User: How does a binder grip a site where positive charges sit beside greasy side chains? The target is a translational machinery protein from Alphaproteobacteria, and the binder is a nanobody, numbered sequentially rather than by an antibody scheme.

Target: MSAPHAAVWLNADEAHIYRFGAGEVEKRDVKANGDIRDDRAYFEAILAELTEVEGWMIAGPTGPLKDFEKYVRVGHAEQLGKKLVGVEAMDHPRDGELLRHARRRLAF

Starting nanobody: QLQLVESGGGLVQAGGSLRLSCTASGSADVMGWFRQGPGKEREFVAVIRVDVDYTYYVDSVKGRFTISRDNAKNTLYLQMNSLKSEDTAVYYCAARRFDDDDKTYWGKGTRVTVSS

Co-folded model of the target and the binder:
Amino acid sequence: MSAPHAAVWLNADEAHIYRFGAGEVEKRDVKANGDIRDDRAYFEAILAELTEVEGWMIAGPTGPLKDFEKYVRVGHAEQLGKKLVGVEAMDHPRDGELLRHARRRLAF
Amino acid sequence: QLQLVESGGGLVQAGGSLRLSCTASGSADVMGWFRQGPGKEREFVAVIRVDVDYTYYVDSVKGRFTISRDNAKNTLYLQMNSLKSEDTAVYYCAARRFDDDDKTYWGKGTRVTVSS
């Protein structure tokens, strides 16, 4: 598996998802439905990007962060929930900032 | 400065087992093992988070190697079973602290030789 780790920064409107391993990085973005608010659909779209993940973390403003954490731990406890190993409040990071932070927490 | 001292390397026959140890002079948040075989670049082997139940291994050692820690002794272990000749390398302990950005601490290494 070339990208066993993930870091997700999210707020209520969008999520930035980094998949990474020793040297590889992929970035994906997910946006909430602009016409009709649907937190479940938004959260599931984020989780759909995290296939085959061995360990991951989330960051973001406190409100949306807590909502998403609860969604994962209540609804996905046996799968992605048990692999979620970091939850950090974080304002809008620069592109490299989230990845550098996540590498320090999840890998070398 | 965090100091890391590896031990437990040696000569072992293929199929055998060996346990490596790494003692740290202080606390770390992430610890792991790397190895460098003859004429090769240093490669990742395994990592453990100190504060949560999280480990990860390179595919070539999954099911054969186990990383673990003794938190009270600041000691990291690597149990290596079913050893193969391709596991021959100098094994390095590595550590990182969350409050020490961009710095990885390395030990001097311990040599493992697997004979066929």

Model: In general, it has to bury nonpolar surface while leaving charged groups with water or a partner. Nothing here comes from a binding experiment; both structures and outcomes are computed predictions. Each step is compared with the template, meaning the best design so far.

User: Assume R96E were introduced in the binder's CDR3 loop. The starting design has no reliable pose, so Arg96 has no assignable contacts. Is binding predicted to drop?

Model: Yes, it is predicted to drop, and the start remains the template. The variant cannot be placed reliably either, so contacts offer no explanation.

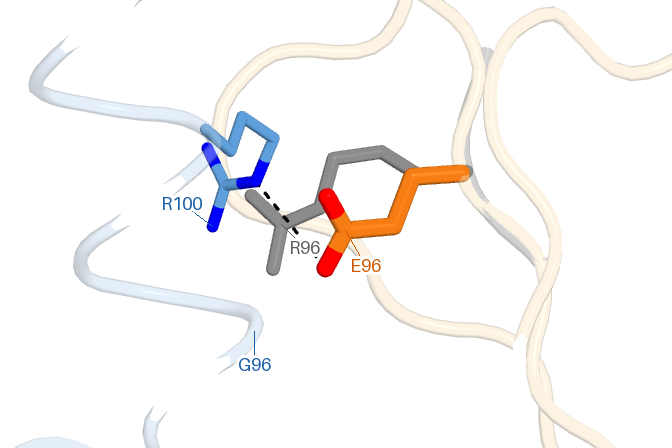
R96E near target Gly96 and Arg100, with the old binder laid onto the new pose, the old side chain gray, the new one orange and target residues blue. Here and below, any dashes link polar atoms that lie close in one sampled model; only those that persist from model to model count as bonds in the text.

User: Binder Tyr56, just past CDR2, also has no assignable contacts. Any binding benefit from Y56F?

Model: Yes, a predicted benefit, and Y56F joins the template. A credible pose appears, with Phe56 against target Pro4, His5 and Glu54. Removing the hydroxyl may make the ring easier to bury there.

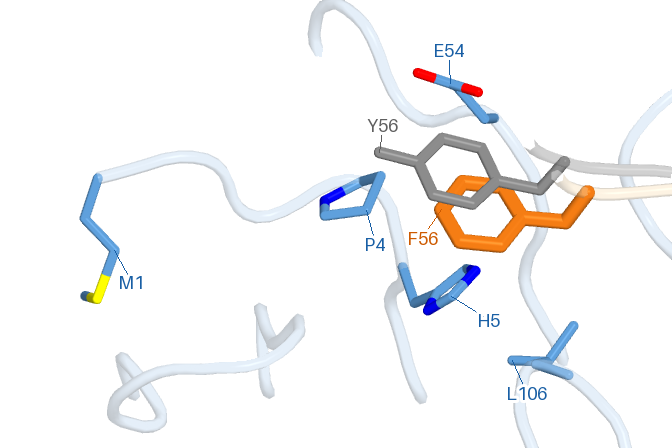
Y56F with target Pro4, His5 and Glu54.

User: Binder Arg96 now rests against target Phe108 and Arg104, despite the latter's matching charge. Before I put R96Y on the order sheet, is it predicted to hurt binding?

Model: Yes, predicted binding suffers badly, so Arg96 stays. The variant has no dependable pose, which suggests that removing the charge repulsion is not enough.

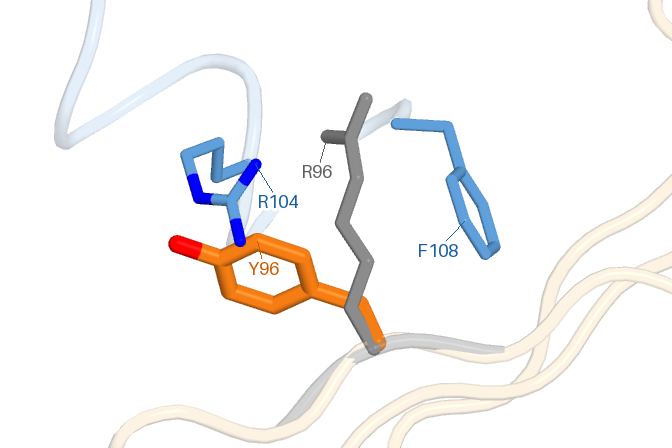
R96Y laid onto the earlier pose, with target Arg104 and Phe108.

User: Asp102 in CDR3 only grazes target Arg104. Does D102Y give better predicted affinity than the template has?

Model: No, much poorer predicted affinity, with no settled pose. So faint a contact hardly explains this, though the acid may support the loop's shape or complement the positive target helix.

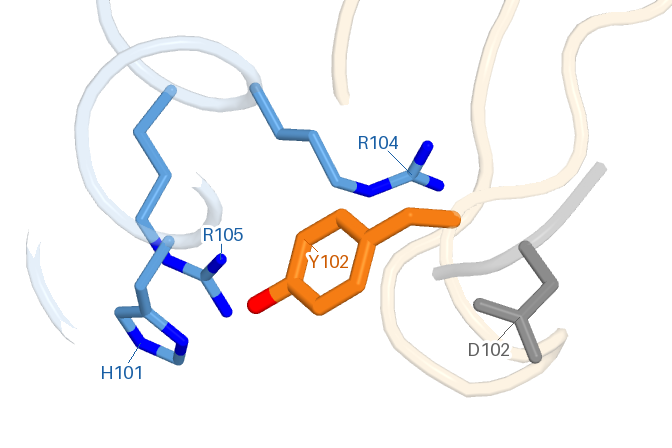
D102Y laid onto the earlier pose, with target His101, Arg104 and Arg105.

User: Its neighbor Asp101 forms a salt bridge with target Arg104. Would the D101P variant be expected to bind less well than the template?

Model: Yes, far weaker binding is predicted, and the placement becomes uncertain. Proline removes the charge and restricts the backbone, and either could be responsible.

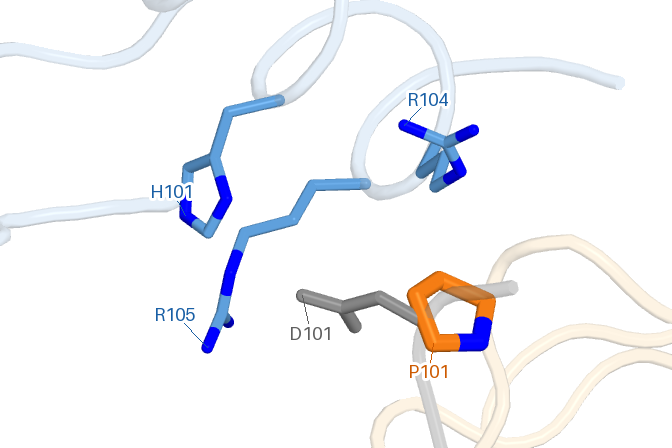
D101P with target His101, Arg104 and Arg105.

User: Assume D101E were introduced, lengthening the acid that pairs with target Arg104. Is binding predicted to drop?

Model: No, it is predicted to stay about level, and the template keeps Asp101. Glu101 lies against target Arg104, makes a backbone hydrogen bond to it, and forms a salt bridge with Arg105. One ion pair seems to stand in for another.

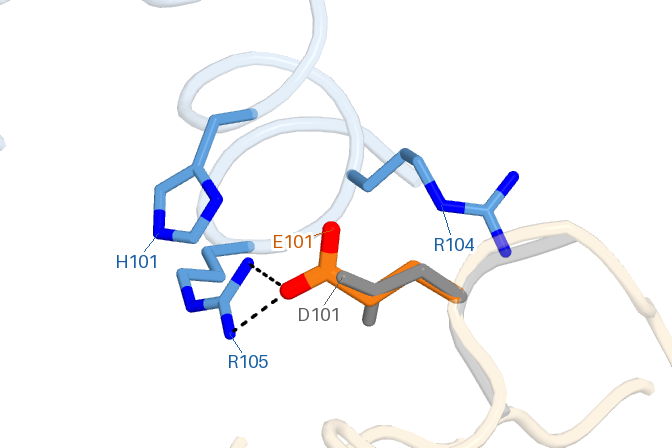
D101E with target His101, Arg104 and Arg105.

User: Binder Val47, just before CDR2, and Ala94, at the base of CDR3, both touch target Phe108, while Asp101 pairs with target Arg104. Any binding benefit from V47I+A94L+D101Q?

Model: None. The set is a large predicted liability and leaves no trustworthy pose. Bigger side chains may crowd Phe108, and glutamine cannot keep the salt bridge, but these effects cannot be separated.

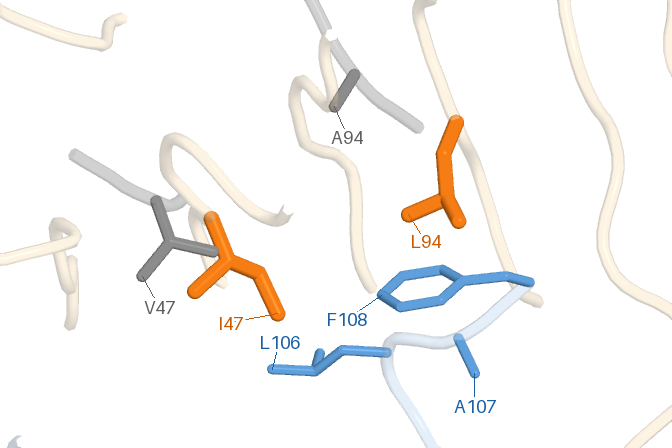
V47I+A94L with target Leu106, Ala107 and Phe108.

User: Binder Phe56 sits against target Pro4, His5 and Glu54. Before I order F56S, is it expected to hurt binding?

Model: Yes, modelled binding suffers greatly, and the pose is no longer clear. Serine is probably too small and polar to cover this patch. Since tyrosine also trails phenylalanine, a plain nonpolar ring seems to suit it.

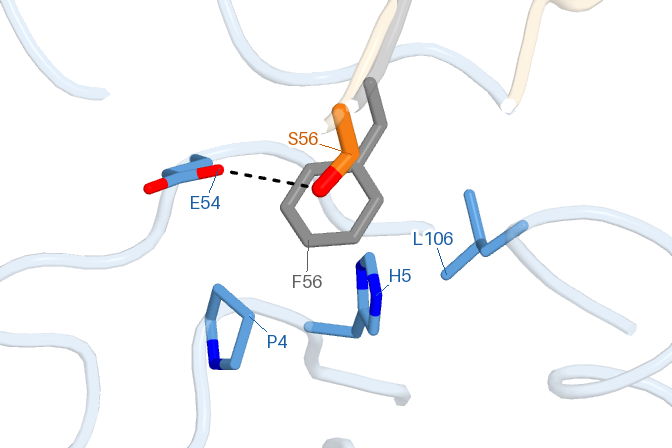
F56S with target Pro4, His5 and Glu54.

User: Binder Met31, by CDR1, brushes target Phe108; Arg96 touches target Arg104 and Phe108; and Asp101 pairs with that same arginine. Does M31W+R96D+D101Q improve on the template's predicted affinity?

Model: No, computed affinity is far poorer, with no convincing pose. Added bulk and two charge changes arrive together, so no single edit can take the blame.

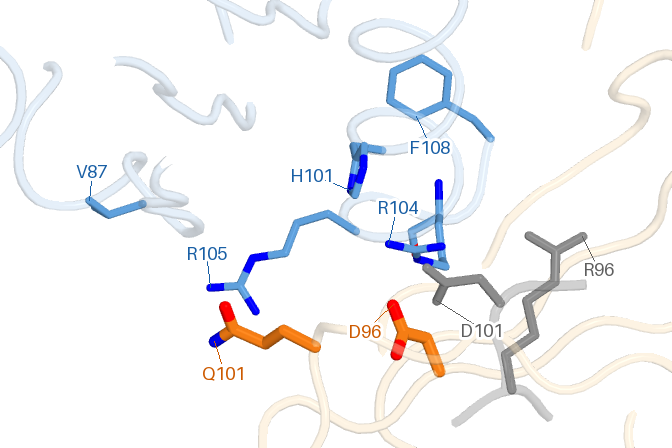
R96D+D101Q with target Arg104, Arg105 and Phe108.

User: Is weaker binding expected from R96W, which puts a large ring where binder Arg96 meets target Arg104 and Phe108?

Model: Yes, much weaker binding is predicted, and the binder has no clear placement. In this template, a rigid ring may fit less easily than arginine's flexible chain.

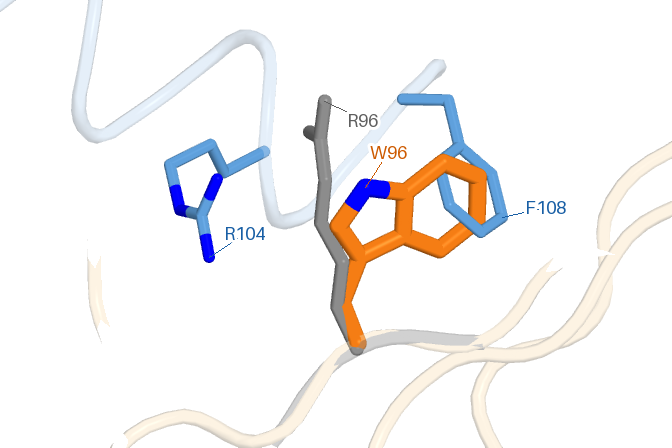
R96W laid onto the earlier pose, with target Arg104 and Phe108.

User: Tyr54 in CDR2 nestles against target Val85 and Leu106, hydrogen bonding to His5 and the Leu106 backbone. Assume Y54F were introduced. Is binding predicted to drop?

Model: Yes, it is predicted to drop sharply, leaving no reliable pose. Only the hydroxyl is removed, so its hydrogen bonds probably anchor this region. The same substitution that helps at binder position 56 is costly where the hydroxyl has partners.

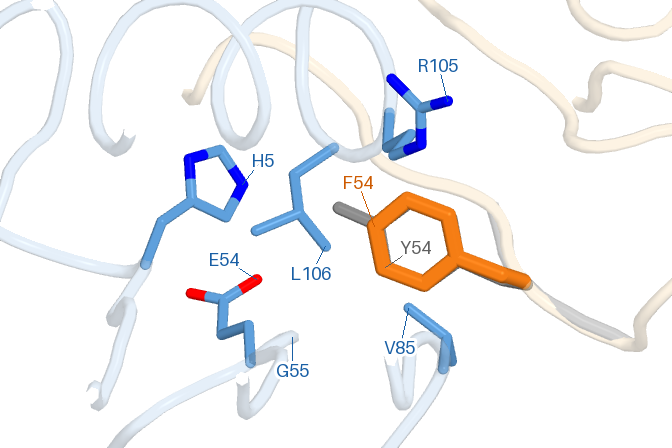
Y54F laid onto the earlier pose, with target His5, Val85 and Leu106.

User: Binder Thr104, late in CDR3, touches target Phe108. Any binding benefit from T104I?

Model: Yes, a large predicted benefit, and T104I joins Y56F in the template. Ile104 touches the same ring. The likely gain is in the quality of that contact, as a larger, wholly nonpolar side chain replaces one bearing a hydroxyl.

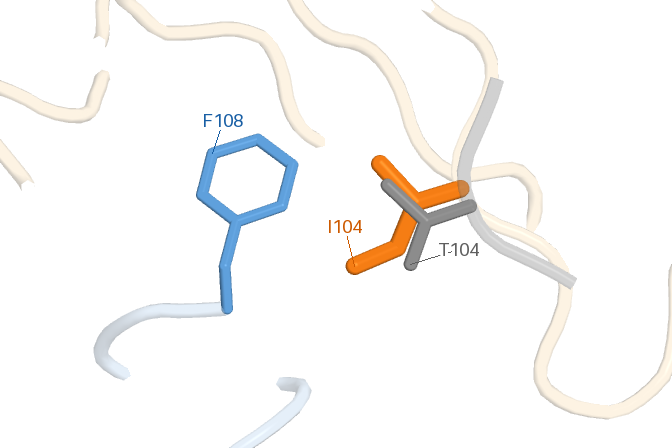
T104I with target Phe108.

User: In this template, binder Arg96 still leans on the like-charged target Arg104 but no longer on Phe108. Before R96Y goes on the order sheet, is it predicted to hurt binding here?

Model: Yes, predicted binding again suffers badly, and the pose becomes uncertain. Binder Ile104 is apparently not enough to accommodate the tyrosine.

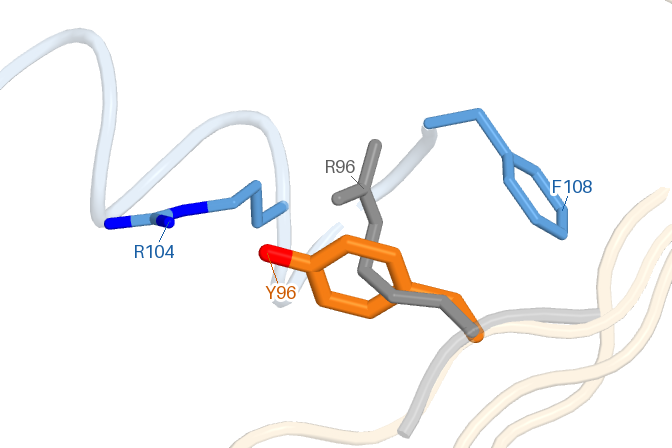
R96Y laid onto the earlier pose, with target Arg104 and Phe108.

User: Val50 in CDR2 and Lys103 in CDR3 make no lasting target contact, while Arg96 lies against target Arg104. Does V50S+R96Y+K103Y give better computed affinity than the template has?

Model: Yes, better predicted affinity, and all three edits enter the template. Tyr96 now rests against target Arg104 and Phe108. Binder Ile104 gains contact with target Arg104, while binder Asp102 loses the salt bridge it makes to that arginine in the previous template.

Neither Ser50 nor Tyr103 touches the target consistently. Since R96Y alone fares so poorly, one or both may help indirectly, perhaps through loop shape, but the contacts do not show how.

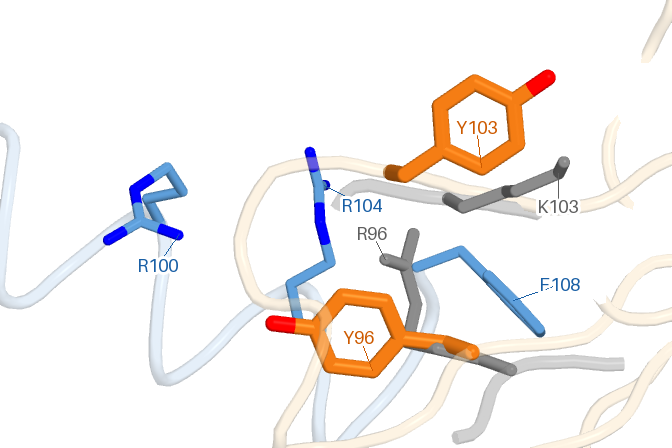
R96Y+K103Y with target Arg100, Arg104 and Phe108.

User: With binder Tyr96 against target Arg104 and Phe108, would the Y96E variant be expected to bind less well?

Model: Yes, far weaker binding is expected, without a credible pose. An acid looks attractive beside arginine, but it is probably a poor neighbor for Phe108 and costly to bury. That also fits the R96E result.

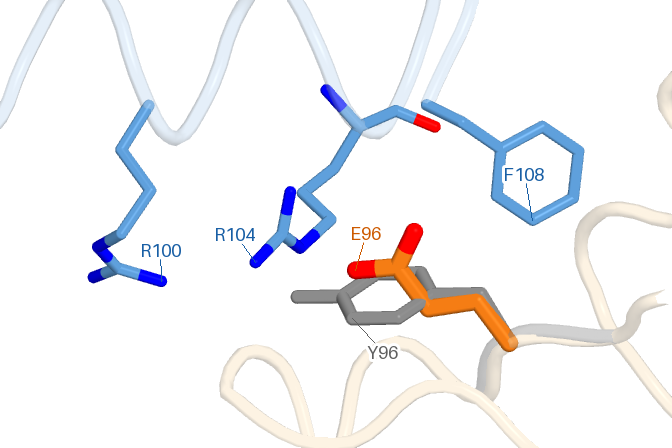
Y96E laid onto the earlier pose, with target Arg100, Arg104 and Phe108.

User: Binder Asp101 now holds target Arg100 through a salt bridge and a backbone hydrogen bond. Assume D101E were introduced here. Is binding predicted to drop?

Model: Yes, it is predicted to drop, so Asp101 stays. Glu101 instead makes a backbone hydrogen bond to target Arg104 and a salt bridge with Arg105, and binder Tyr96 gains a hydrogen bond to the Arg104 backbone. This edit is neutral in the earlier template, so its cost here may come from giving up Arg100.

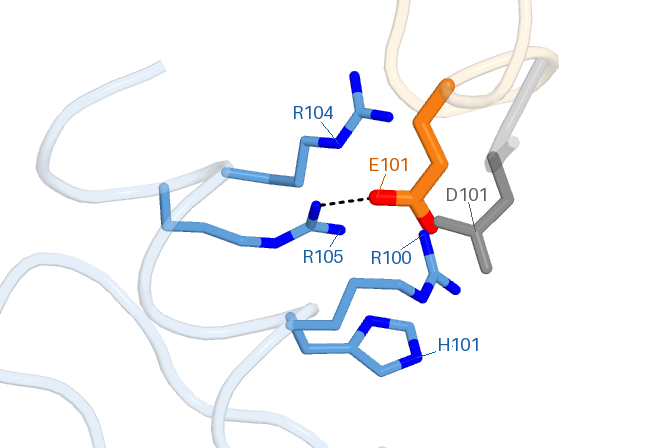
D101E with target Arg100, Arg104 and Arg105.

User: Which design comes out best overall?

Model: The one carrying V50S+Y56F+R96Y+K103Y+T104I. It is predicted to bind far better than the start, and its interface is modelled with confidence.

Final nanobody: QLQLVESGGGLVQAGGSLRLSCTASGSADVMGWFRQGPGKEREFVAVIRSDVDYTFYVDSVKGRFTISRDNAKNTLYLQMNSLKSEDTAVYYCAAYRFDDDDYIYWGKGTRVTVSS

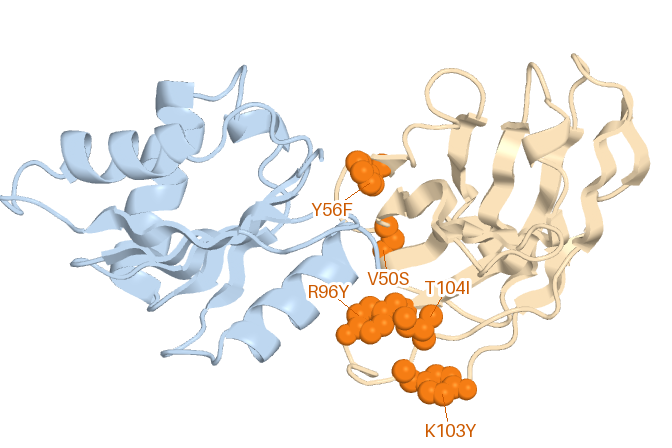
The whole final complex, with the target pale blue, the binder pale orange and side chains that differ from the start as orange spheres.

User: What does this target want from a binder?

Model: The predictions favor a nonpolar pocket for target Phe108, lined by binder Val30, Phe34, Val47, Ala94, Tyr96 and Ile104, with Phe44 against the adjacent target Ala107. Isoleucine is strongly preferred to threonine at binder position 104, whereas Tyr96 is favored only in the company of V50S+K103Y.

Around CDR2, they favor a plain ring at binder position 56, against target Pro4, His5 and Glu54, and a tyrosine at 54 for its hydrogen bonds to target His5 and Leu106. Facing the positive helix, they favor the short acid Asp101, paired with target Arg100.

Other modelled contacts are untested by edits. Binder Arg49 hydrogen bonds to the backbone of target Val85 and Arg105, binder Val52 and Phe98 touch those two residues respectively, and binder Lys62 pairs with target Glu54.

The predictions argue against serine at binder position 56, phenylalanine at 54, proline at 101, tyrosine at 102, and an acid or an unaccompanied aromatic edit at 96. Extra bulk at 31, 47 and 94 is also suspect, though it appears only in combined edits.